The starting design was a nanobody (VHH) directed against an MmcQ/YjbR family DNA-binding protein from Alphaproteobacteria. All structures and binding effects described here were model predictions, and experiments might show otherwise.

Target sequence: MTPARLRKHCLSLPGADCVVQWGDDQIYKIAGKMFAATDSACTRVSFKCSDEAFHVLVESGVGEPAPYLARAKWVQVSPAAMPPEELQMRLTQAYAIVRSKLTKKLQSALPPFDGGSLL

Starting binder sequence: EVQLVESGGGVVQPGGSLRLSCAASGFTISNSLMSWVRQAPGKGPEWVSSIMGGVDMILYADSVKGRFTISRDNSKNTLYLQMNSLRPEDTALYYCAKEKSIFSPSYDYSSQGTLVTVSS

Here is the predicted structure of the unmutated complex.
């Protein structure tokens, strides 16, 4: 997956934005809550997982528990660790999980998202 | 010049409370990835808690979750750790750190540390 393709996908998600934080880290957020991150060169990608996805990705060796964030079920991967379409699906799932935990007021203020089956 | 100066350590009985402070200069903690780390005698460093400036995210080690609270006061550029229900196993040198990146557990800067002793 190229940095441009990853960025385009994350920002295509309803209400998502990106900010630079902590030096050069690229942080993808929904309503102020982080769902994915990359370094500036996009050599590593971190994203929120379900319990199942965390287990599958870590046990297979495709990803590793993200530093500091493993207890919150975040996985860190190389962008080349899986097919681009699979990584896009994983990033959409990360977004869906984080969006689903926002208050109902915040969710209703966002553009519609029909990804509930990804939870 | 970046500096981190911590205070608030001491001796406390089991079940007691302490509040640690870490005053920062040379950078703004509200936009920084800040952590508390502890090192018990004869052991390596153990991550305790982080507050991720700019993204409203706070994380705790399982061993302290529910007992410790990380916070910051942006007007004083100061990081805090409220430690409640202290146990003998919480005895350690506690220090604060500014991290370089979420992707590498490596600190730009750290304080010298303040000793917390939990004993009867």
């Amino acid at each position: 997956m190229t940095p441009a393709r990853l960025r385009k996908h994350c920002l295509s998600l309803p209400g998502a934005d990106c900010v630079v934080q902590w030096g050069d880290d690229q942080i993808y957020k929904i309503a102020g809550k982080m769902f994915a991150a990359t370094d500036s060169a996009c050599t590593r990608v971190s994203f929120k997982c379900s319990d199942e996805a965390f287990h599958v990705l870590v046990e297979s060796g495709v990803g590793e528990p993200a530093p500091y964030l493993a207890r919150a079920k975040w996985v860190q991967v190389s962008p080349a660790a899986m097919p681009p379409e699979e990584l896009q699906m994983r990033l959409t799932q990360a977004y869906a999980i984080v969006r689903s935990k926002l208050t109902k007021k915040l969710q209703s203020a966002l553009p519609p998202f029909d990804g509930g089956s990804l939870l | 010049e970046v500096q981190l100066v911590e205070s608030g350590g001491g001796v406390v009985q089991p079940g007691g409370s302490l509040r640690l402070s870490c005053a920062a200069s040379g950078f703004t903690i509200s936009n920084s990835l800040m952590s508390w780390v502890r090192q018990a005698p004869g052991k390596g460093p153990e991550w305790v808690s982080s507050i991720m400036g700019g993204v409203d995210m706070i994380l705790y080690a399982d061993s302290v979750k529910g007992r410790f609270t990380i916070s910051r006061d942006n007007s004083k550029n100061t990081l805090y750790l409220q430690m409640n229900s202290l146990r003998p196993e919480d005895t350690a040198l506690y220090y604060c750190a500014k991290e370089k990146s979420i992707f590498s557990p490596s600190y730009d800067y750290s304080s010298q540390g303040t000793l917390v002793t939990v004993s009867s």

Residues were numbered sequentially along each chain, not by an antibody scheme. Binder Leu33, Met52, Val55 and Ile102 gathered around target Trp22, while binder Trp47, Glu99 and Pro105 met Tyr68 on another target loop. Binder Phe103 lay across the target's strands, touching Ala37, Thr38, Asp39 and their neighbours.

Changing binder methionine 52 to phenylalanine and serine 104 to arginine gave a stronger predicted binder. Phe52 kept the methionine's contacts with target Trp22 and Leu69, whereas Arg104 found no stable partner, the serine having only grazed target Arg44. An aromatic ring may have suited this nonpolar patch, but neither substitution was tested alone. This mutant became the baseline.

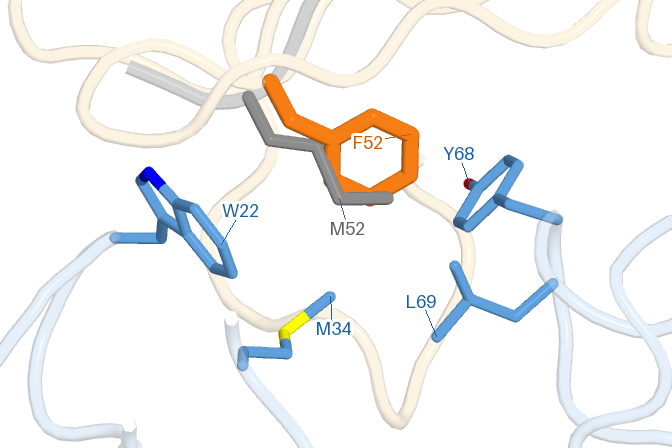
Methionine 52 to phenylalanine, with the old side chain gray, the new one orange, and target Trp22, Met34, Tyr68 and Leu69 blue. In every panel, a dashed line is a polar contact in that particular model; the text follows the consensus of the predictions, so the two can differ.

For phenylalanine 52 to leucine, valine 55 to isoleucine and phenylalanine 103 to leucine, the predicted outcome was a gain of affinity. Positions 52 and 55 stayed against target Trp22, although Leu52 no longer reached target Leu69. Leu103 covered less of the strands than the ring had, but its backbone formed a hydrogen bond to target Gln76. The smaller residue perhaps seated its loop better, though the credit could not be divided. All three substitutions were carried forward.

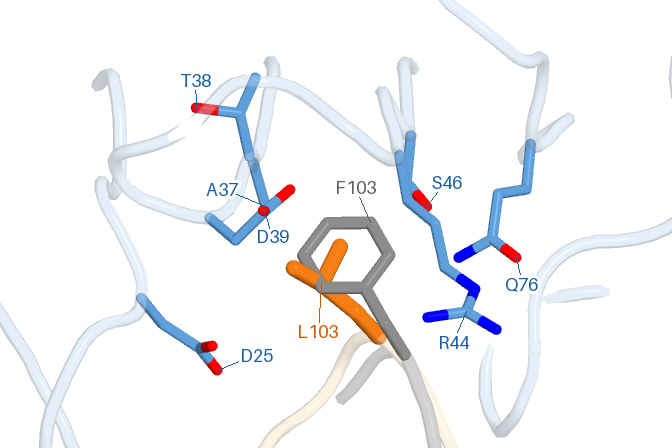
Phenylalanine 103 to leucine, beside target Ala37, Thr38, Asp39 and Gln76.

Against this baseline, the glycine 53 to serine mutant was predicted to bind more weakly. The backbone hydrogen bond to target Trp22 survived, while binder Ile55 gained target Met34 and binder Met57 lost target Leu69. A side chain here may have strained the loop, and glycine was retained.

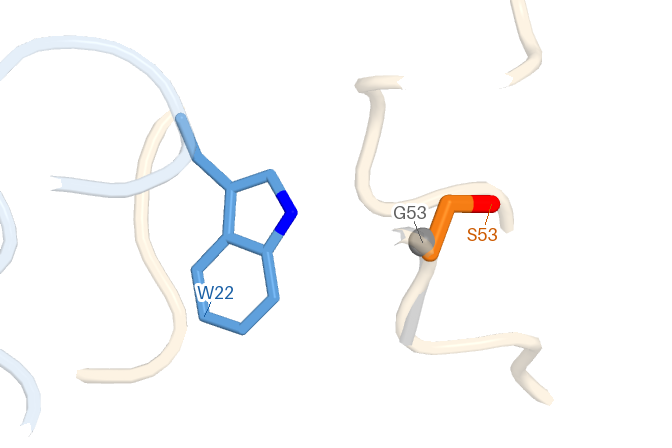
Glycine 53 to serine, beside target Trp22.

Modelled binding after changing leucine 103 to phenylalanine and proline 105 to arginine was worse than that of the baseline. Phe103 spread over more of the strands but lacked the backbone hydrogen bond to target Gln76. Arg105 kept target Tyr68 and lost Pro67, and binder Ile102 left target Tyr68 and Leu69. The bulkier ring or the loss of proline's rigidity could have been responsible, and neither substitution was kept.

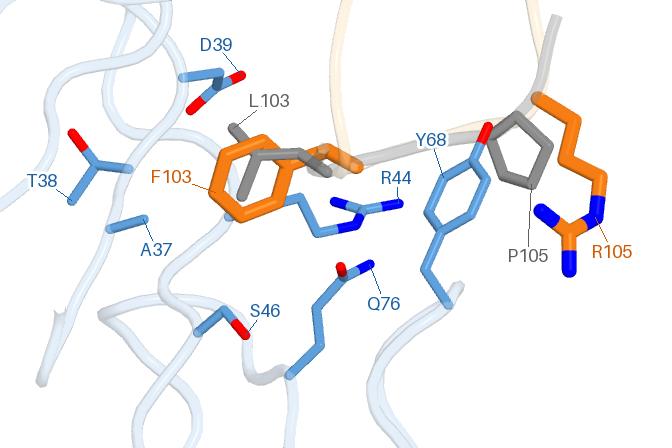
Leucine 103 to phenylalanine and proline 105 to arginine, with target Ala37, Asp39, Arg44, Tyr68 and Gln76.

Changing aspartate 56 to glutamate left an about equally good binder in the prediction. The aspartate had only brushed target Lys33, and the longer glutamate held no lasting contact, suggesting a peripheral position. The baseline stood.

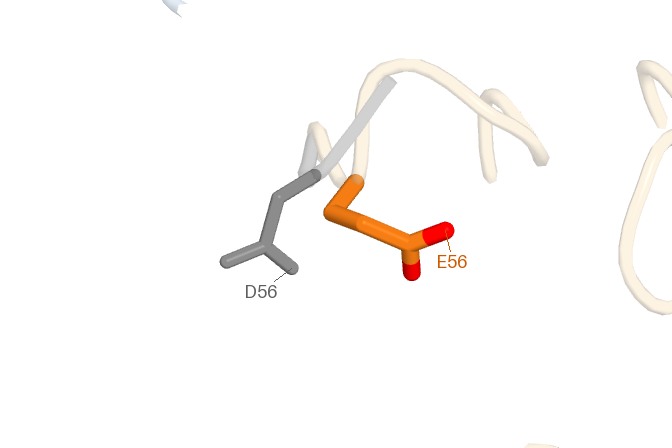
Aspartate 56 to glutamate, with no target residue near enough to be drawn.

For leucine 33 to phenylalanine, the computed result was higher affinity. Leucine had rested against target Trp22, whereas phenylalanine reached both Trp22 and Tyr68. The larger ring probably helped by bridging aromatic residues from two target loops. This mutant became the baseline.

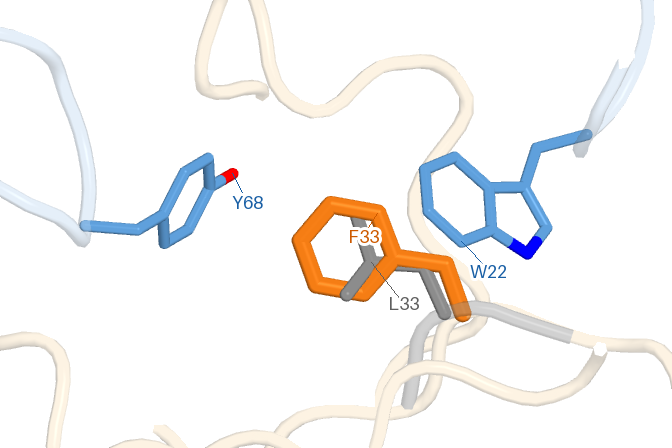
Leucine 33 to phenylalanine, with target Trp22 and Tyr68.

Relative to the new baseline, the mutant combining leucine 52 to isoleucine, leucine 103 to phenylalanine and aspartate 108 to glutamate was predicted to bind far more weakly. Ile52 still met target Trp22, which the previously unengaged position 108 now skimmed. Phe103 again traded the hydrogen bond to target Gln76 for wider contact. That recurrence suggested a poorer fit for the ring, although the branching of Ile52 might also have mattered. All three were discarded.

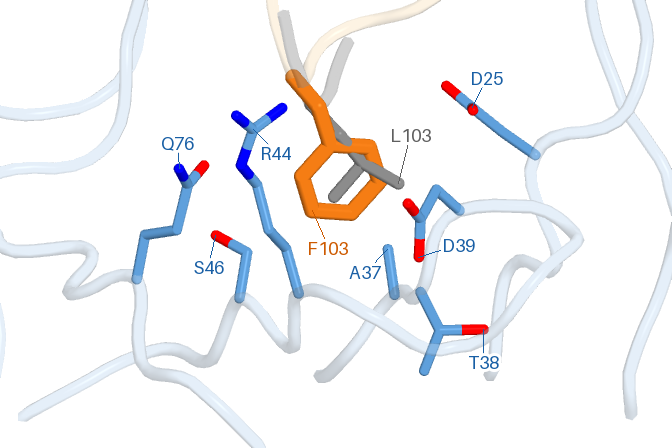
Leucine 103 to phenylalanine, with target Asp25, Ala37, Asp39, Arg44 and Gln76.

Predicted binding after changing serine 101 to tyrosine fell below that of the baseline. Serine had formed a hydrogen bond to target Asp25, whereas tyrosine lay only loosely by target Gly23, Asp24, Asp25 and Tyr68. A new backbone hydrogen bond between binder Lys100 and target Gly23 apparently did not compensate, and serine stayed.

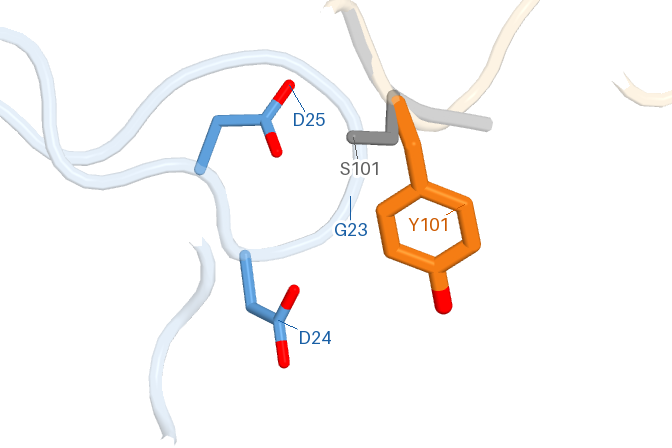
Serine 101 to tyrosine, beside target Gly23, Asp24 and Asp25.

Changing leucine 103 to lysine produced a much weaker predicted binder. Lysine remained against target Asp39 and Arg44 but lost Ala37, Thr38 and the hydrogen bond to Gln76. Despite the nearby aspartate, the site seemed to prefer a compact nonpolar group, and Arg44 may have repelled the added charge. Leucine was retained.

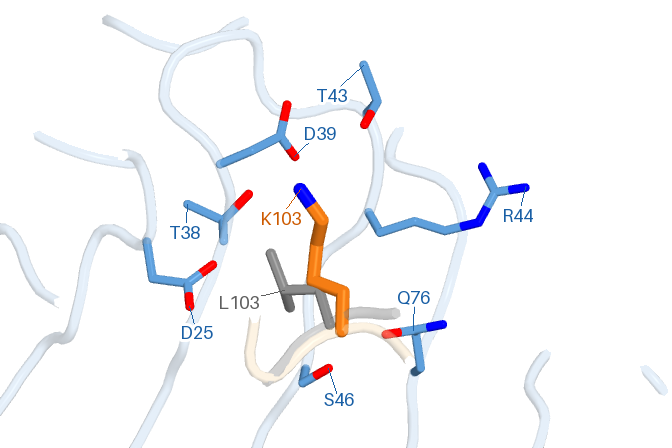
Leucine 103 to lysine, with target Thr38, Asp39, Arg44 and Gln76.

For phenylalanine 33 to alanine with serine 35 to phenylalanine, the predicted outcome was a large loss of affinity. Ala33 kept target Trp22 but lost Tyr68, while Phe35 pressed against that tyrosine, which the serine had scarcely reached. A ring at position 35 apparently could not replace one spanning both target residues, or was itself disruptive. The pair was dropped.

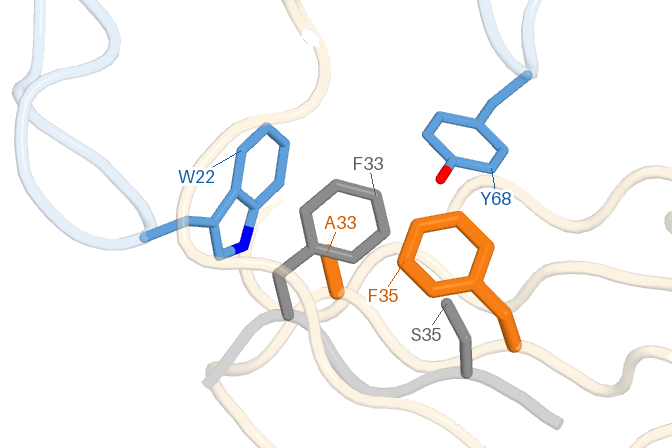
Phenylalanine 33 to alanine and serine 35 to phenylalanine, with target Trp22 and Tyr68.

Compared with the baseline, the leucine 52 to methionine mutant bound more weakly in the model. Both side chains lay against target Trp22, and only a contact between binder Lys65 and target Arg71 disappeared, so the contacts offered no clear explanation. Leucine stayed.

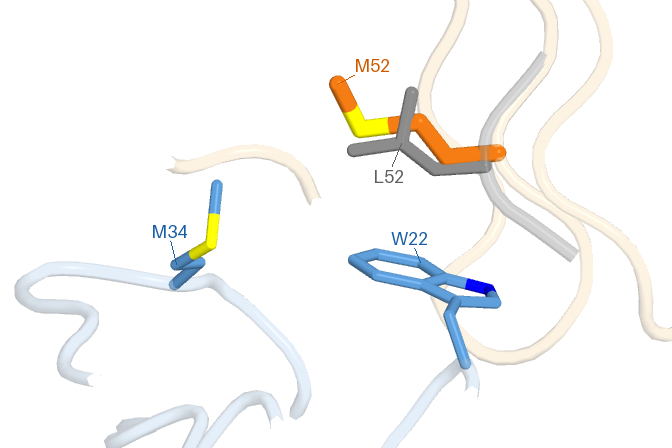
Leucine 52 to methionine, beside target Trp22 and Met34.

Computed binding after changing serine 30 to arginine, phenylalanine 33 to isoleucine and isoleucine 55 to valine was far worse than that of the baseline. Position 30 had no stable partner in either form. Ile33 lost target Tyr68, and Val55 kept target Trp22 but gave up Gln21, Ile27 and Met34. Thinner packing around Trp22 was a plausible cause, although the effects were not separated. None was kept.

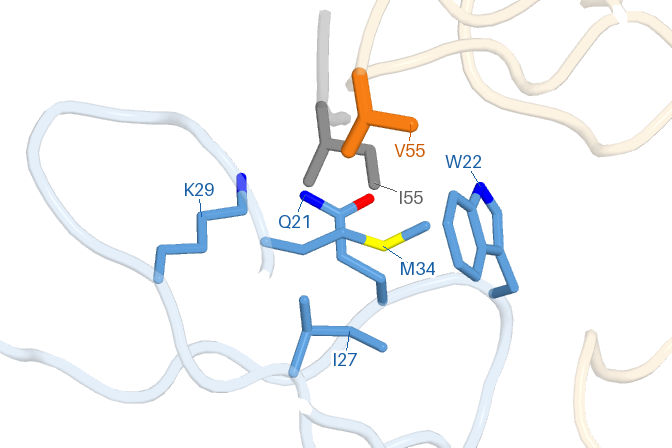
Isoleucine 55 to valine, with target Gln21, Trp22, Ile27, Lys29 and Met34.

Changing serine 32 to leucine and isoleucine 102 to arginine left a far weaker predicted binder. Ser32 had lightly touched target Trp22, while Ile102 had nestled among target Trp22, Met34 and Leu69, its backbone hydrogen-bonded to Asp25. The mutant could not be placed reliably on the target, so its contacts were unknown. A charge in that nonpolar cluster would probably be costly, though Leu32 may have contributed. The baseline was unchanged.

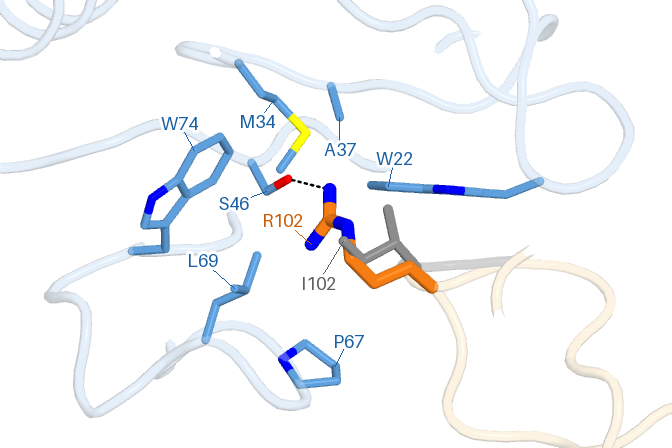
Isoleucine 102 to arginine, with target Trp22, Met34, Pro67, Leu69 and Trp74.

For leucine 59 to aspartate, the prediction was a steep drop in affinity. Leucine had covered target Tyr68 and Leu69, whereas aspartate made only glancing contact with target Tyr68 and Arg71. Any attraction to the arginine seemed too small to repay the lost hydrophobic packing, and leucine was retained.

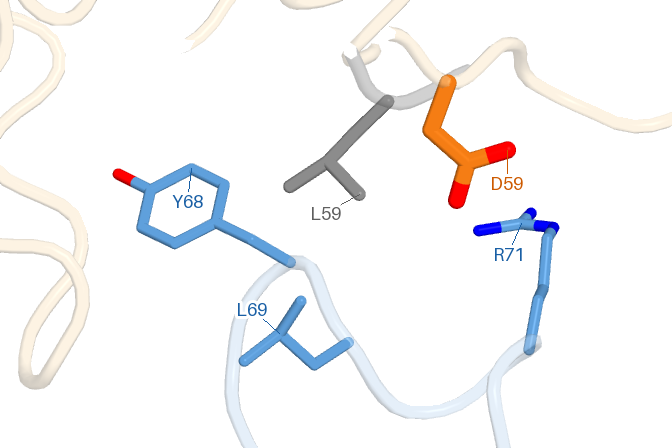
Leucine 59 to aspartate, beside target Tyr68, Leu69 and Arg71.

Set against the baseline, the mutant with glycine 54 to tyrosine and serine 101 to aspartate was expected to bind much more weakly. Tyr54 leaned on target Val19 and Gln21, where glycine had hardly met Gln21. Asp101 replaced the hydrogen bond to target Asp25 with a close pair of negative charges. Repulsion was a likely contributor, but losing a flexible glycine could also have hurt. Both were discarded.

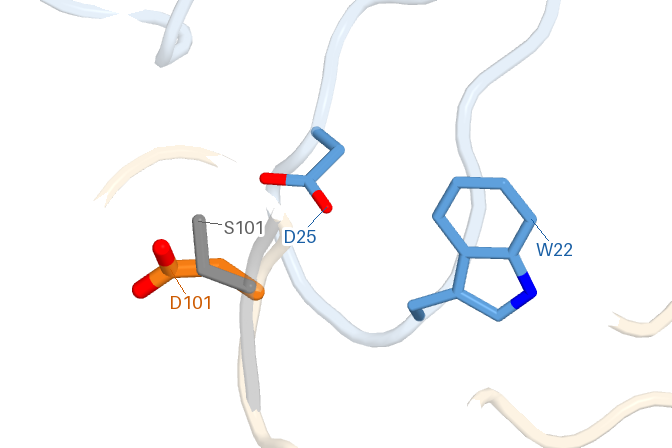
Serine 101 to aspartate, with target Trp22 and Asp25.

Predicted binding after changing asparagine 31 to phenylalanine was on par with that of the baseline. Both residues merely brushed target Trp22, so the ring appeared to add no useful packing. It was not adopted.

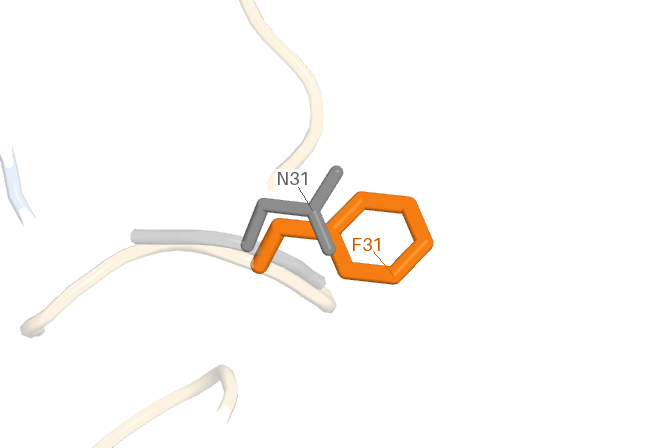
Asparagine 31 to phenylalanine, with no target residue close enough to be shown.

The best design overall carried leucine 33 to phenylalanine, methionine 52 to leucine, valine 55 to isoleucine, phenylalanine 103 to leucine and serine 104 to arginine. It was predicted to bind far better than the starting design, and its interface was modelled with moderate confidence.

Final binder sequence: EVQLVESGGGVVQPGGSLRLSCAASGFTISNSFMSWVRQAPGKGPEWVSSILGGIDMILYADSVKGRFTISRDNSKNTLYLQMNSLRPEDTALYYCAKEKSILRPSYDYSSQGTLVTVSS

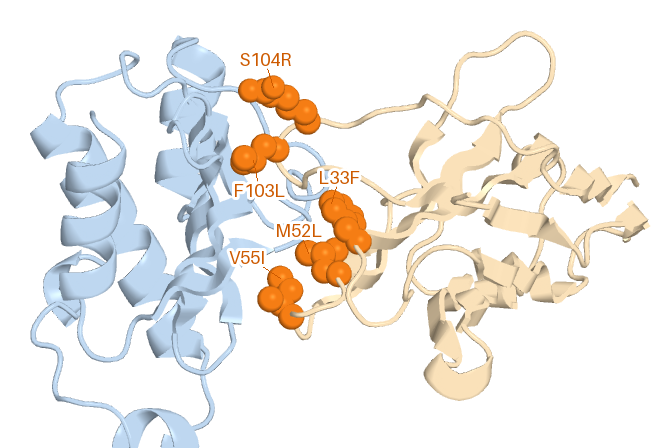
The whole final complex, with the target pale blue, the binder pale orange and the side chains that differ from the start as orange spheres.

Taken together, the predictions favored close nonpolar packing around target Trp22, Tyr68 and Leu69. On the binder, this meant an aromatic ring at position 33 spanning Trp22 and Tyr68, leucines at 52 and 59 and, on evidence from combined substitutions only, isoleucines at 55 and 102. They also favored glycine at 53, a small hydrogen-bond donor at 101 facing target Asp25, and leucine at 103 against the strands. Binder Trp47 and Glu99 also engaged target Tyr68 but were never varied, while the substitutions at 31 and 56 made little difference. The predictions argued against charges at nonpolar positions 59, 103 and probably 102, bulk or probably negative charge at 101, and smaller residues at 33. Phenylalanine at 103 also appeared best avoided, even though it touched more of the target than leucine did.